Mutating a nanobody against D,D-heptose 1,7-bisphosphate phosphatase

The target was D,D-heptose 1,7-bisphosphate phosphatase from the Bacteroidota/Chlorobiota group.

Target sequence: MNKALFLDRDGIVNRRIVGGYVRTPEEFELLDDVLPLIRAGRRAGMLLVLITNQQGVGKELMTDDELDDVHDHMQAMLAVRAGTMLDDIYVCTDLEGSGSLRRKPNPGMLLEAIADHDIDPGESWFVGDSISDAQAGRSAGVRTLLVGAFPPDAADVVVATLDTATKKIFGDL

Starting nanobody (both chains are numbered sequentially): QVQLVESGGGLVQAGGSLRLSCAASGFTRKGLLMYWYRQAPGKEREWVAAILSLLDYIEYADSVKGRFTISRDNAKNTVYLQMNSLKPEDTAVYYCYVDRSRDYWGQGTQVTVSA

Structure prediction before any mutation:
């Protein structure tokens, strides 16, 4: 069985656009603080898998092709800046409130990845910046880390910044 | 070529049972979240049950919990919906559905529950 480092996109890999969506490569701002985490996950032999809700597509504020362009740009930047690309990308474009089992906080995308890649969820981590990430991870049996101002019981690990996530997952943890 | 083929619908009296089948072929990914939906005349399609292949993940809509059971035969690539204690309000066309990179729908199978 494989181990995976699951990553949310907005707020973890790229800076979140408040009140909007990243719709083009020019709007994509990589967060430098994720790079040590990605490098450490690769060094540990973990699969690197993106799990992202992108309802901007479902709202018709951008197309599937435009989202693909954003993700191609992201992978090119990660290849240069982290020395590796992500191994797979899981996207849900369903609207909030649609009842989607794939859309976080539901675990569907994580469970699809677990089945596709023969992943051991108990030996894997999901790193996110919202409660829905932790809820999805918990429902899929994946260890959870939240970045931000959260109560300690919101996830298995809560850190204030991405800088400390690598030490918590790969250091004395 | 991706195909979803439903079977097992029919006419049944209230309180009776039916077993629906959905045979899936042509998918390349293993981790498929497979759904049963239904659509009654004049209503929107509604979600009924879901199962993820290869894992123990099953969900039901509240209206069918305790009466319907979803299951999978991995050797046959077939998902089943066992419907017990059927009510007239269960009358609908039942569809098999997969949502990955595209929406894949079967053609549907009619279930009619008479009073």

The structures and all effects on binding described here are a prediction model's presumably sensible estimates, and none was measured.

R100L, in the binder's CDR3, scored far below the starting design. The arginine had lain against target E112 and formed salt bridges with E112 and D116, two acids on a helix, although it also sat near the like charge of target R102. With leucine, the model could not place the nanobody reliably. Losing the charge pairing probably cost much more than removing the repulsion saved.

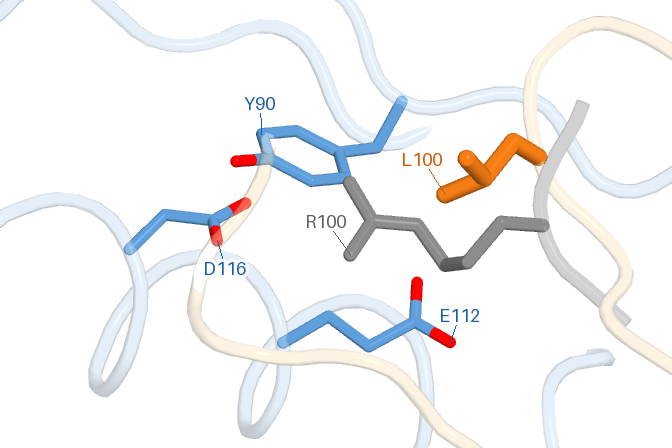
R100L with target Y90, E112 and D116, showing the old side chain in gray, the new one in orange and the target's residues in blue. Each close-up shows one of several predicted models, with close polar atoms joined by dashes; some don't hold up in repeat predictions, and the text doesn't count them.

D103N, also in CDR3, scored about level with the starting design and was not kept. The aspartate had no consistent partner, and the asparagine only grazed target T93. Elsewhere, binder Y35 gained hydrogen bonds to the backbone of target L101 and R102, and binder L33 met E112, while binder Y57 lost touch with P107. The rearrangement brought no net benefit.

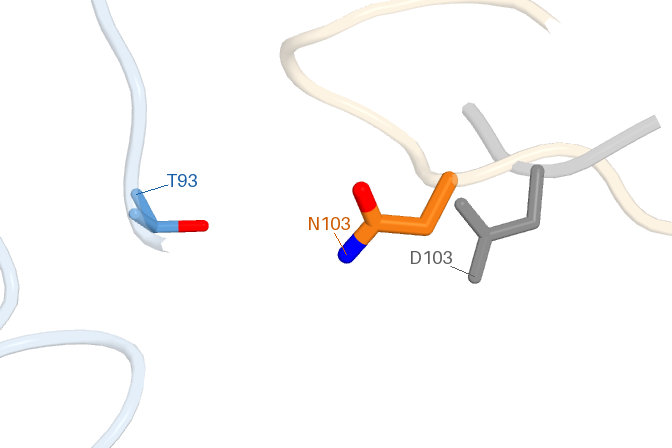
D103N beside target T93.

The CDR1 mutant G31N fell far below the starting design. The glycine had made a backbone hydrogen bond to target D116, and the mutant had no dependable binding pose. Glycine lacks a side chain and allows unusual backbone angles, so asparagine may have crowded the helix or bent the loop away from that bond.

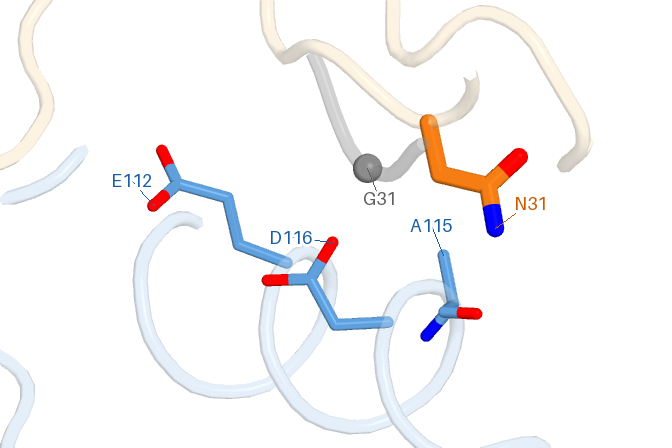
G31N with target E112, A115 and D116.

Y57W, in CDR2, scored above the starting design and became the best design so far. Tyrosine had rested against target P107 and L111. Tryptophan kept both and also reached L101 on a target loop, so its broader ring plausibly covered more of this nonpolar patch. Binder K30 also gained contact with D116, and binder L54 with A115.

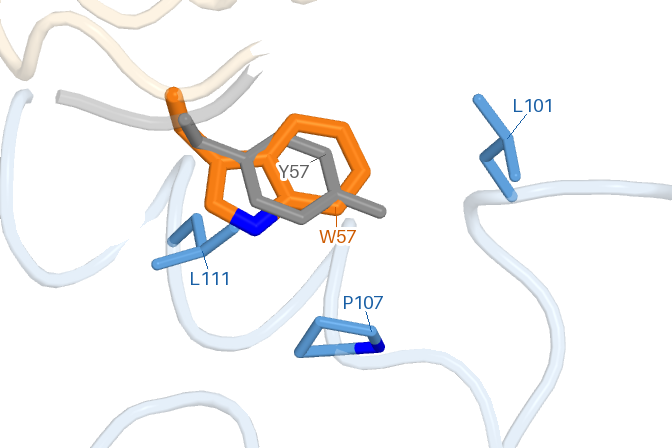
Y57W with target L101, P107 and L111.

Adding L55F in CDR2 gave a mutant that scored far below the Y57W design. The leucine had nestled against L111, I114 and A115 on the target helix, and with phenylalanine the prediction settled on no trustworthy complex. Both side chains are hydrophobic, which suggests a problem of shape: a rigid, flat ring may not fit where branched leucine did.

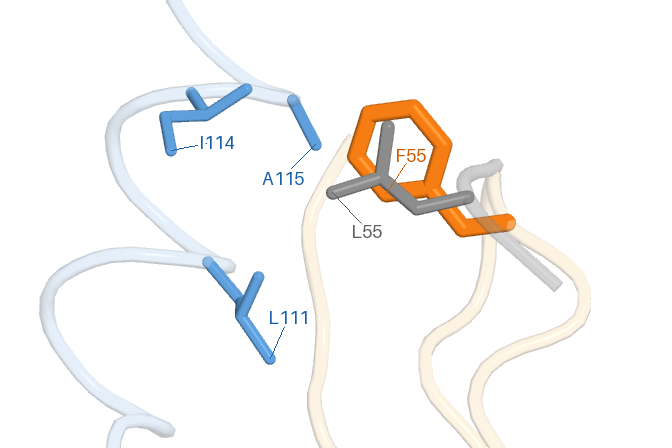
L55F with target L111, I114 and A115.

D99Y, in CDR3, scored above the best design so far and was carried forward with Y57W. The aspartate had touched and hydrogen-bonded to target R102, but lay close to another acid, target D94. Tyrosine lost the hydrogen bond and lay against T93 and R102, probably gaining by trading repulsion for ring packing. Binder L33, W57 and E59 picked up contacts with target R102, G108 and L101, respectively. Binder R100 no longer sat near target R102 and gave up E112, so that salt bridge appeared dispensable.

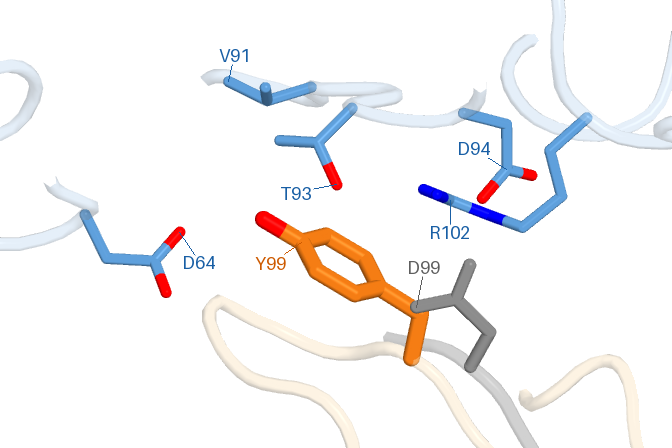
D99Y with target D64, V91, T93, D94 and R102.

With R29W in CDR1, the design scored far below the Y57W/D99Y version. The arginine had formed salt bridges with target D88, on a strand, and D116, on the helix, and had hydrogen-bonded to Y90. The mutant could not be docked with any certainty. Tryptophan is large but uncharged, and presumably could not replace this polar network.

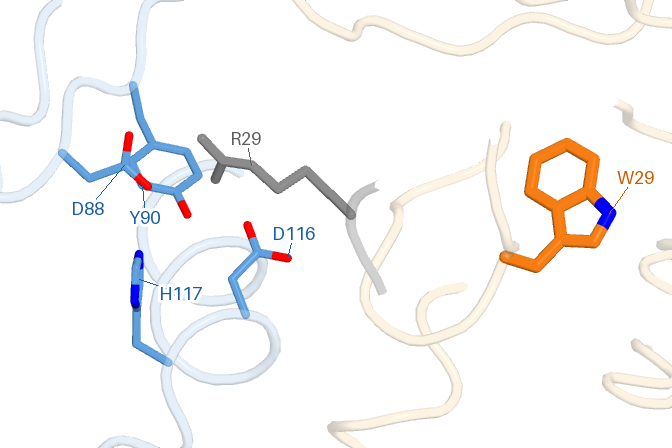
R29W laid onto the earlier design's pose, with target D88, Y90, D116 and H117.

L55Y also landed far below the best design so far. The leucine's contacts with target L111 and A115 gave way to an uncertain placement of the whole binder. Tyrosine's hydroxyl did not rescue the aromatic ring, consistent with a site too snug for either tyrosine or phenylalanine.

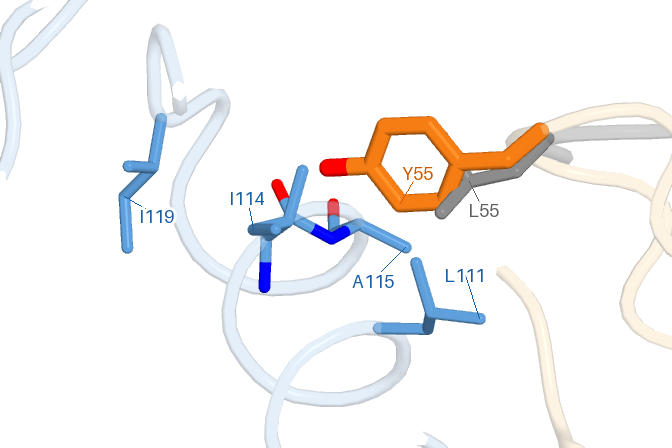
L55Y laid onto the earlier design's pose, with target L111, I114, A115 and I119.

Y99R, in CDR3, scored far below the best design so far. Tyrosine had lain against target T93 and R102, whereas arginine yielded no reliable pose. A positive charge might have suited nearby target D94, but it would also have faced target R102. Between these opposite charges, a neutral ring seemed to suit better than either aspartate or arginine.

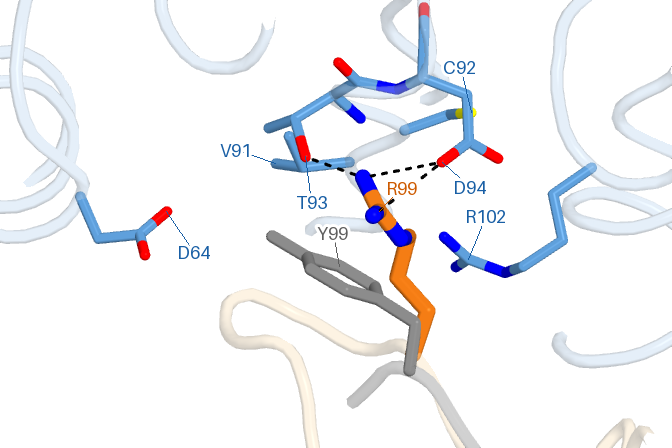
Y99R with target D64, V91, C92, T93, D94 and R102.

For L55S, the score came out far below that of the best design so far. The leucine had covered target L111 and A115, and with serine the binding mode was left unresolved. A small polar side chain would leave that greasy surface poorly covered. Together with the aromatic mutants, this pointed to a need for a medium-sized aliphatic side chain.

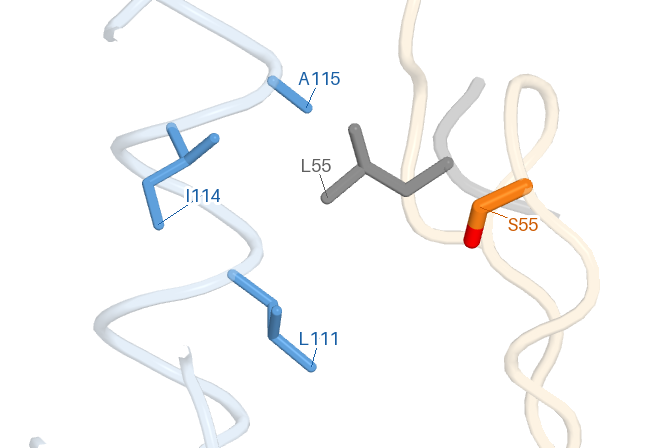
L55S with target L111, I114 and A115.

R102F, in the binder's CDR3, scored far below the best design so far. This arginine, not to be confused with the target's own R102, had leaned on target D64 and formed salt bridges with D65 and D68. The model found no convincing arrangement for the mutant, probably because phenylalanine offered this acidic stretch of helix neither charge nor hydrogen bonds.

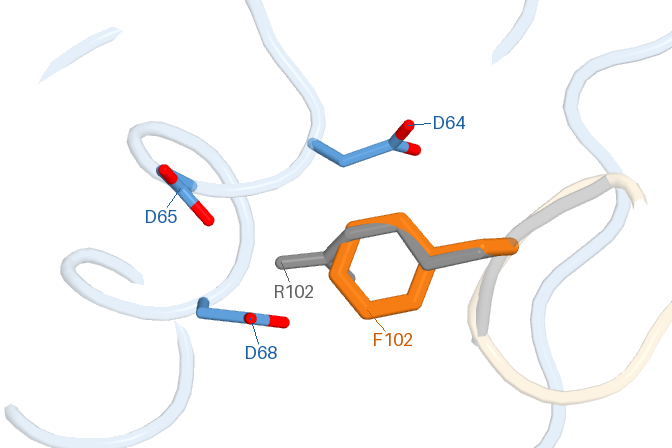
Binder R102F laid onto the earlier design's pose, with target D64, D65 and D68.

The CDR1 mutation K30I took the design far below the best design so far. Lysine had rested against target D116, and isoleucine left the complex poorly defined. No salt bridge had been seen for this lysine, so the contacts only partly explain the drop. Its flexibility or its positive charge near an acidic surface may have mattered.

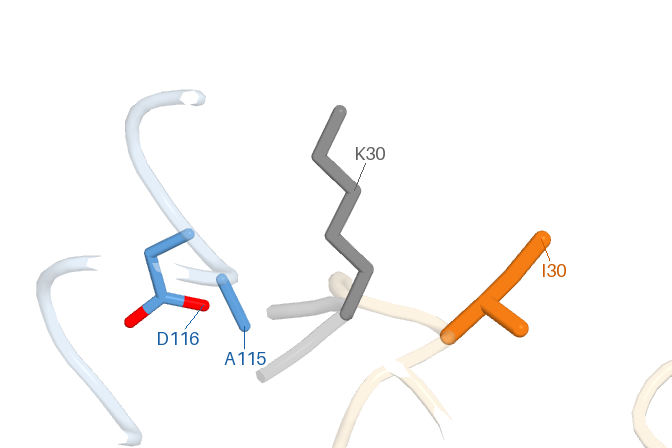
K30I laid onto the earlier design's pose, with target A115 and D116.

L54A, in CDR2, scored above the best design so far and was kept alongside Y57W and D99Y. Leucine had pressed against target A115, which alanine only brushed, while binder K30 gained contact with that same residue. Trimming the side chain may have let CDR1 settle closer to the helix, though the contacts alone do not establish this.

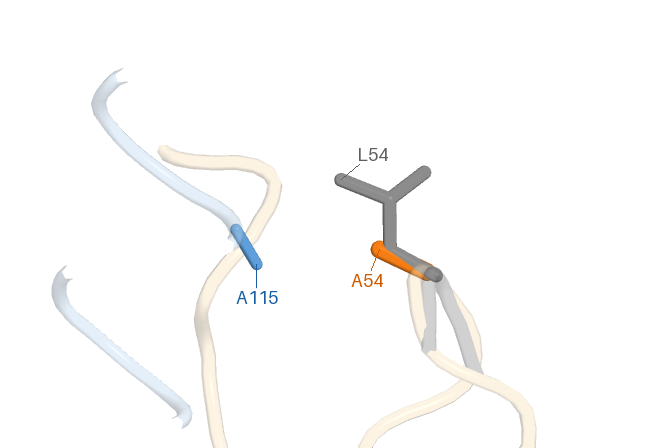
L54A beside target A115.

G31Y, in CDR1, scored far below the Y57W/D99Y/L54A design. The glycine had still been making its backbone hydrogen bond to target D116, and the tyrosine mutant had no credible pose. A bulky ring would be hard to house where the backbone came so close to the helix.

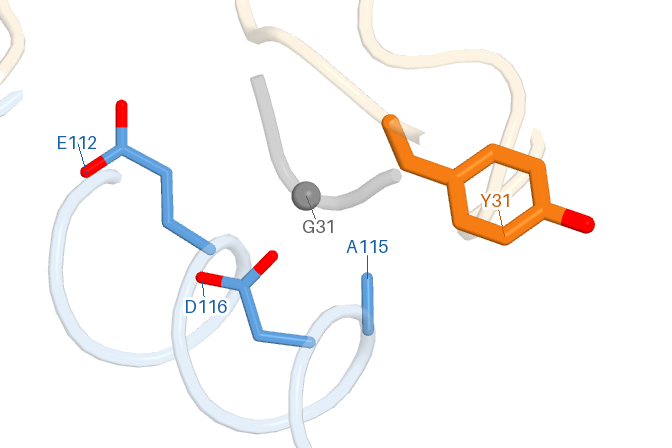
G31Y laid onto the earlier design's pose, with target E112, A115 and D116.

G31H likewise came in far below the best design so far. Here the model did place the binder: histidine touched target A115, but the backbone hydrogen bond to D116 was gone. Binder K30 lost A115 and binder L52 lost E112, and although binder D103 no longer sat near the like charge of D64, this did not compensate. The added side chain appeared to displace its neighbours from the helix.

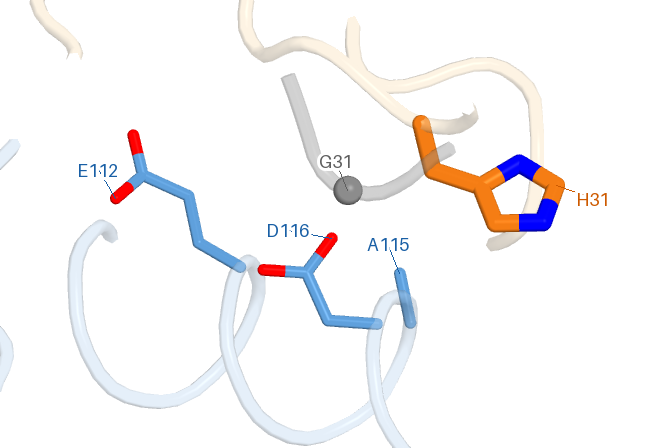
G31H with target E112, A115 and D116.

G31I scored far below the best design so far as well. In place of a complex with glycine bonded to target D116, the prediction gave no firm orientation. Isoleucine branches right beside the backbone, which would both add bulk and restrict the loop's shape.

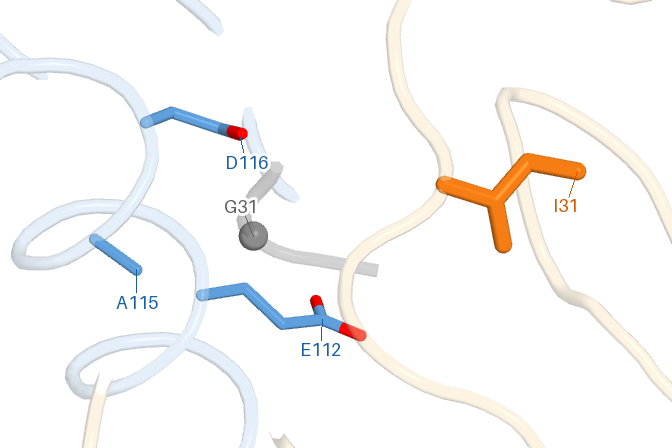
G31I laid onto the earlier design's pose, with target E112, A115 and D116.

With G31K, the mutant scored far below the best design so far. Lysine might in principle have paired with target E112 or D116, yet no reliable complex replaced the one with glycine's hydrogen bond to D116. Polar, aromatic, aliphatic and charged replacements had all fared badly, suggesting that position 31 needed glycine's small size or backbone freedom.

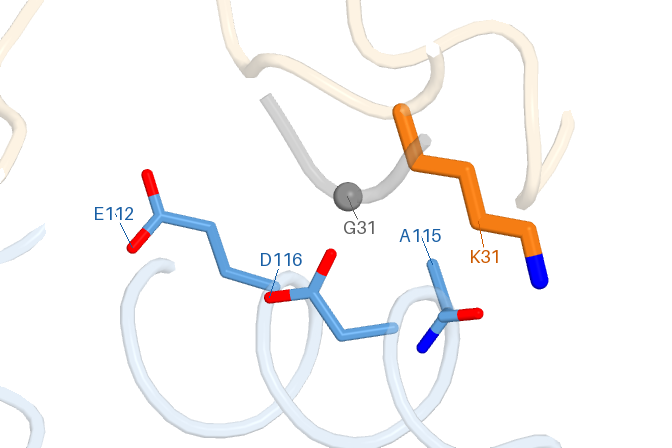
G31K laid onto the earlier design's pose, with target E112, A115 and D116.

The best design overall was L54A/Y57W/D99Y. It scored far above the starting design, and its interface was predicted with confidence.

Final sequence: QVQLVESGGGLVQAGGSLRLSCAASGFTRKGLLMYWYRQAPGKEREWVAAILSALDWIEYADSVKGRFTISRDNAKNTVYLQMNSLKPEDTAVYYCYVYRSRDYWGQGTQVTVSA

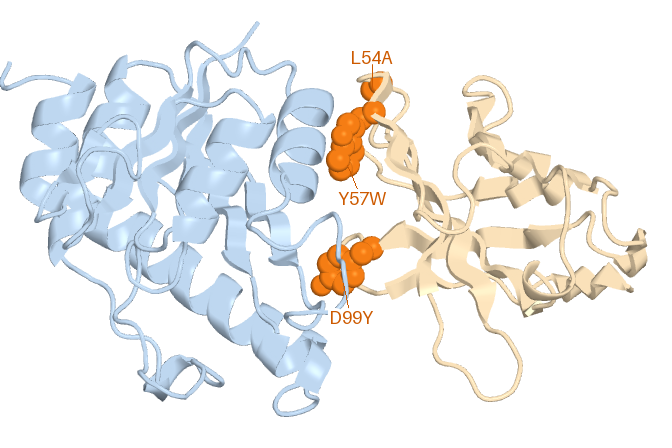
The whole final complex, with the target in pale blue, the binder in pale orange and the side chains that differ from the start as orange spheres.

For this target, the predictions favor positive charge facing the acidic patches. Binder R29 paired with target D88 and D116, binder R100 with D116, and binder R102 with D65 and D68. They also favor keeping binder K30 against A115 and D116, and glycine at binder position 31, whose backbone bonded to D116.

On the nonpolar surface, the predictions favor a well-matched shape: leucine at binder position 55 against target L111, I114 and A115, tryptophan at 57 across L101, P107, G108 and L111, and a small alanine at 54. At binder position 99, they favor a neutral tyrosine lying on target V91, T93 and R102. Binder L33, Y35, W47, L52 and E59 added contacts around target L101, R102, L111 and E112, but were never mutated, so their preferences remain unknown.

The changes to avoid, by these predictions, are hydrophobic replacements for the binder's basic residues at 29, 30, 100 and 102, a side chain at 31, an aromatic or small polar residue at 55, and a charge at 99.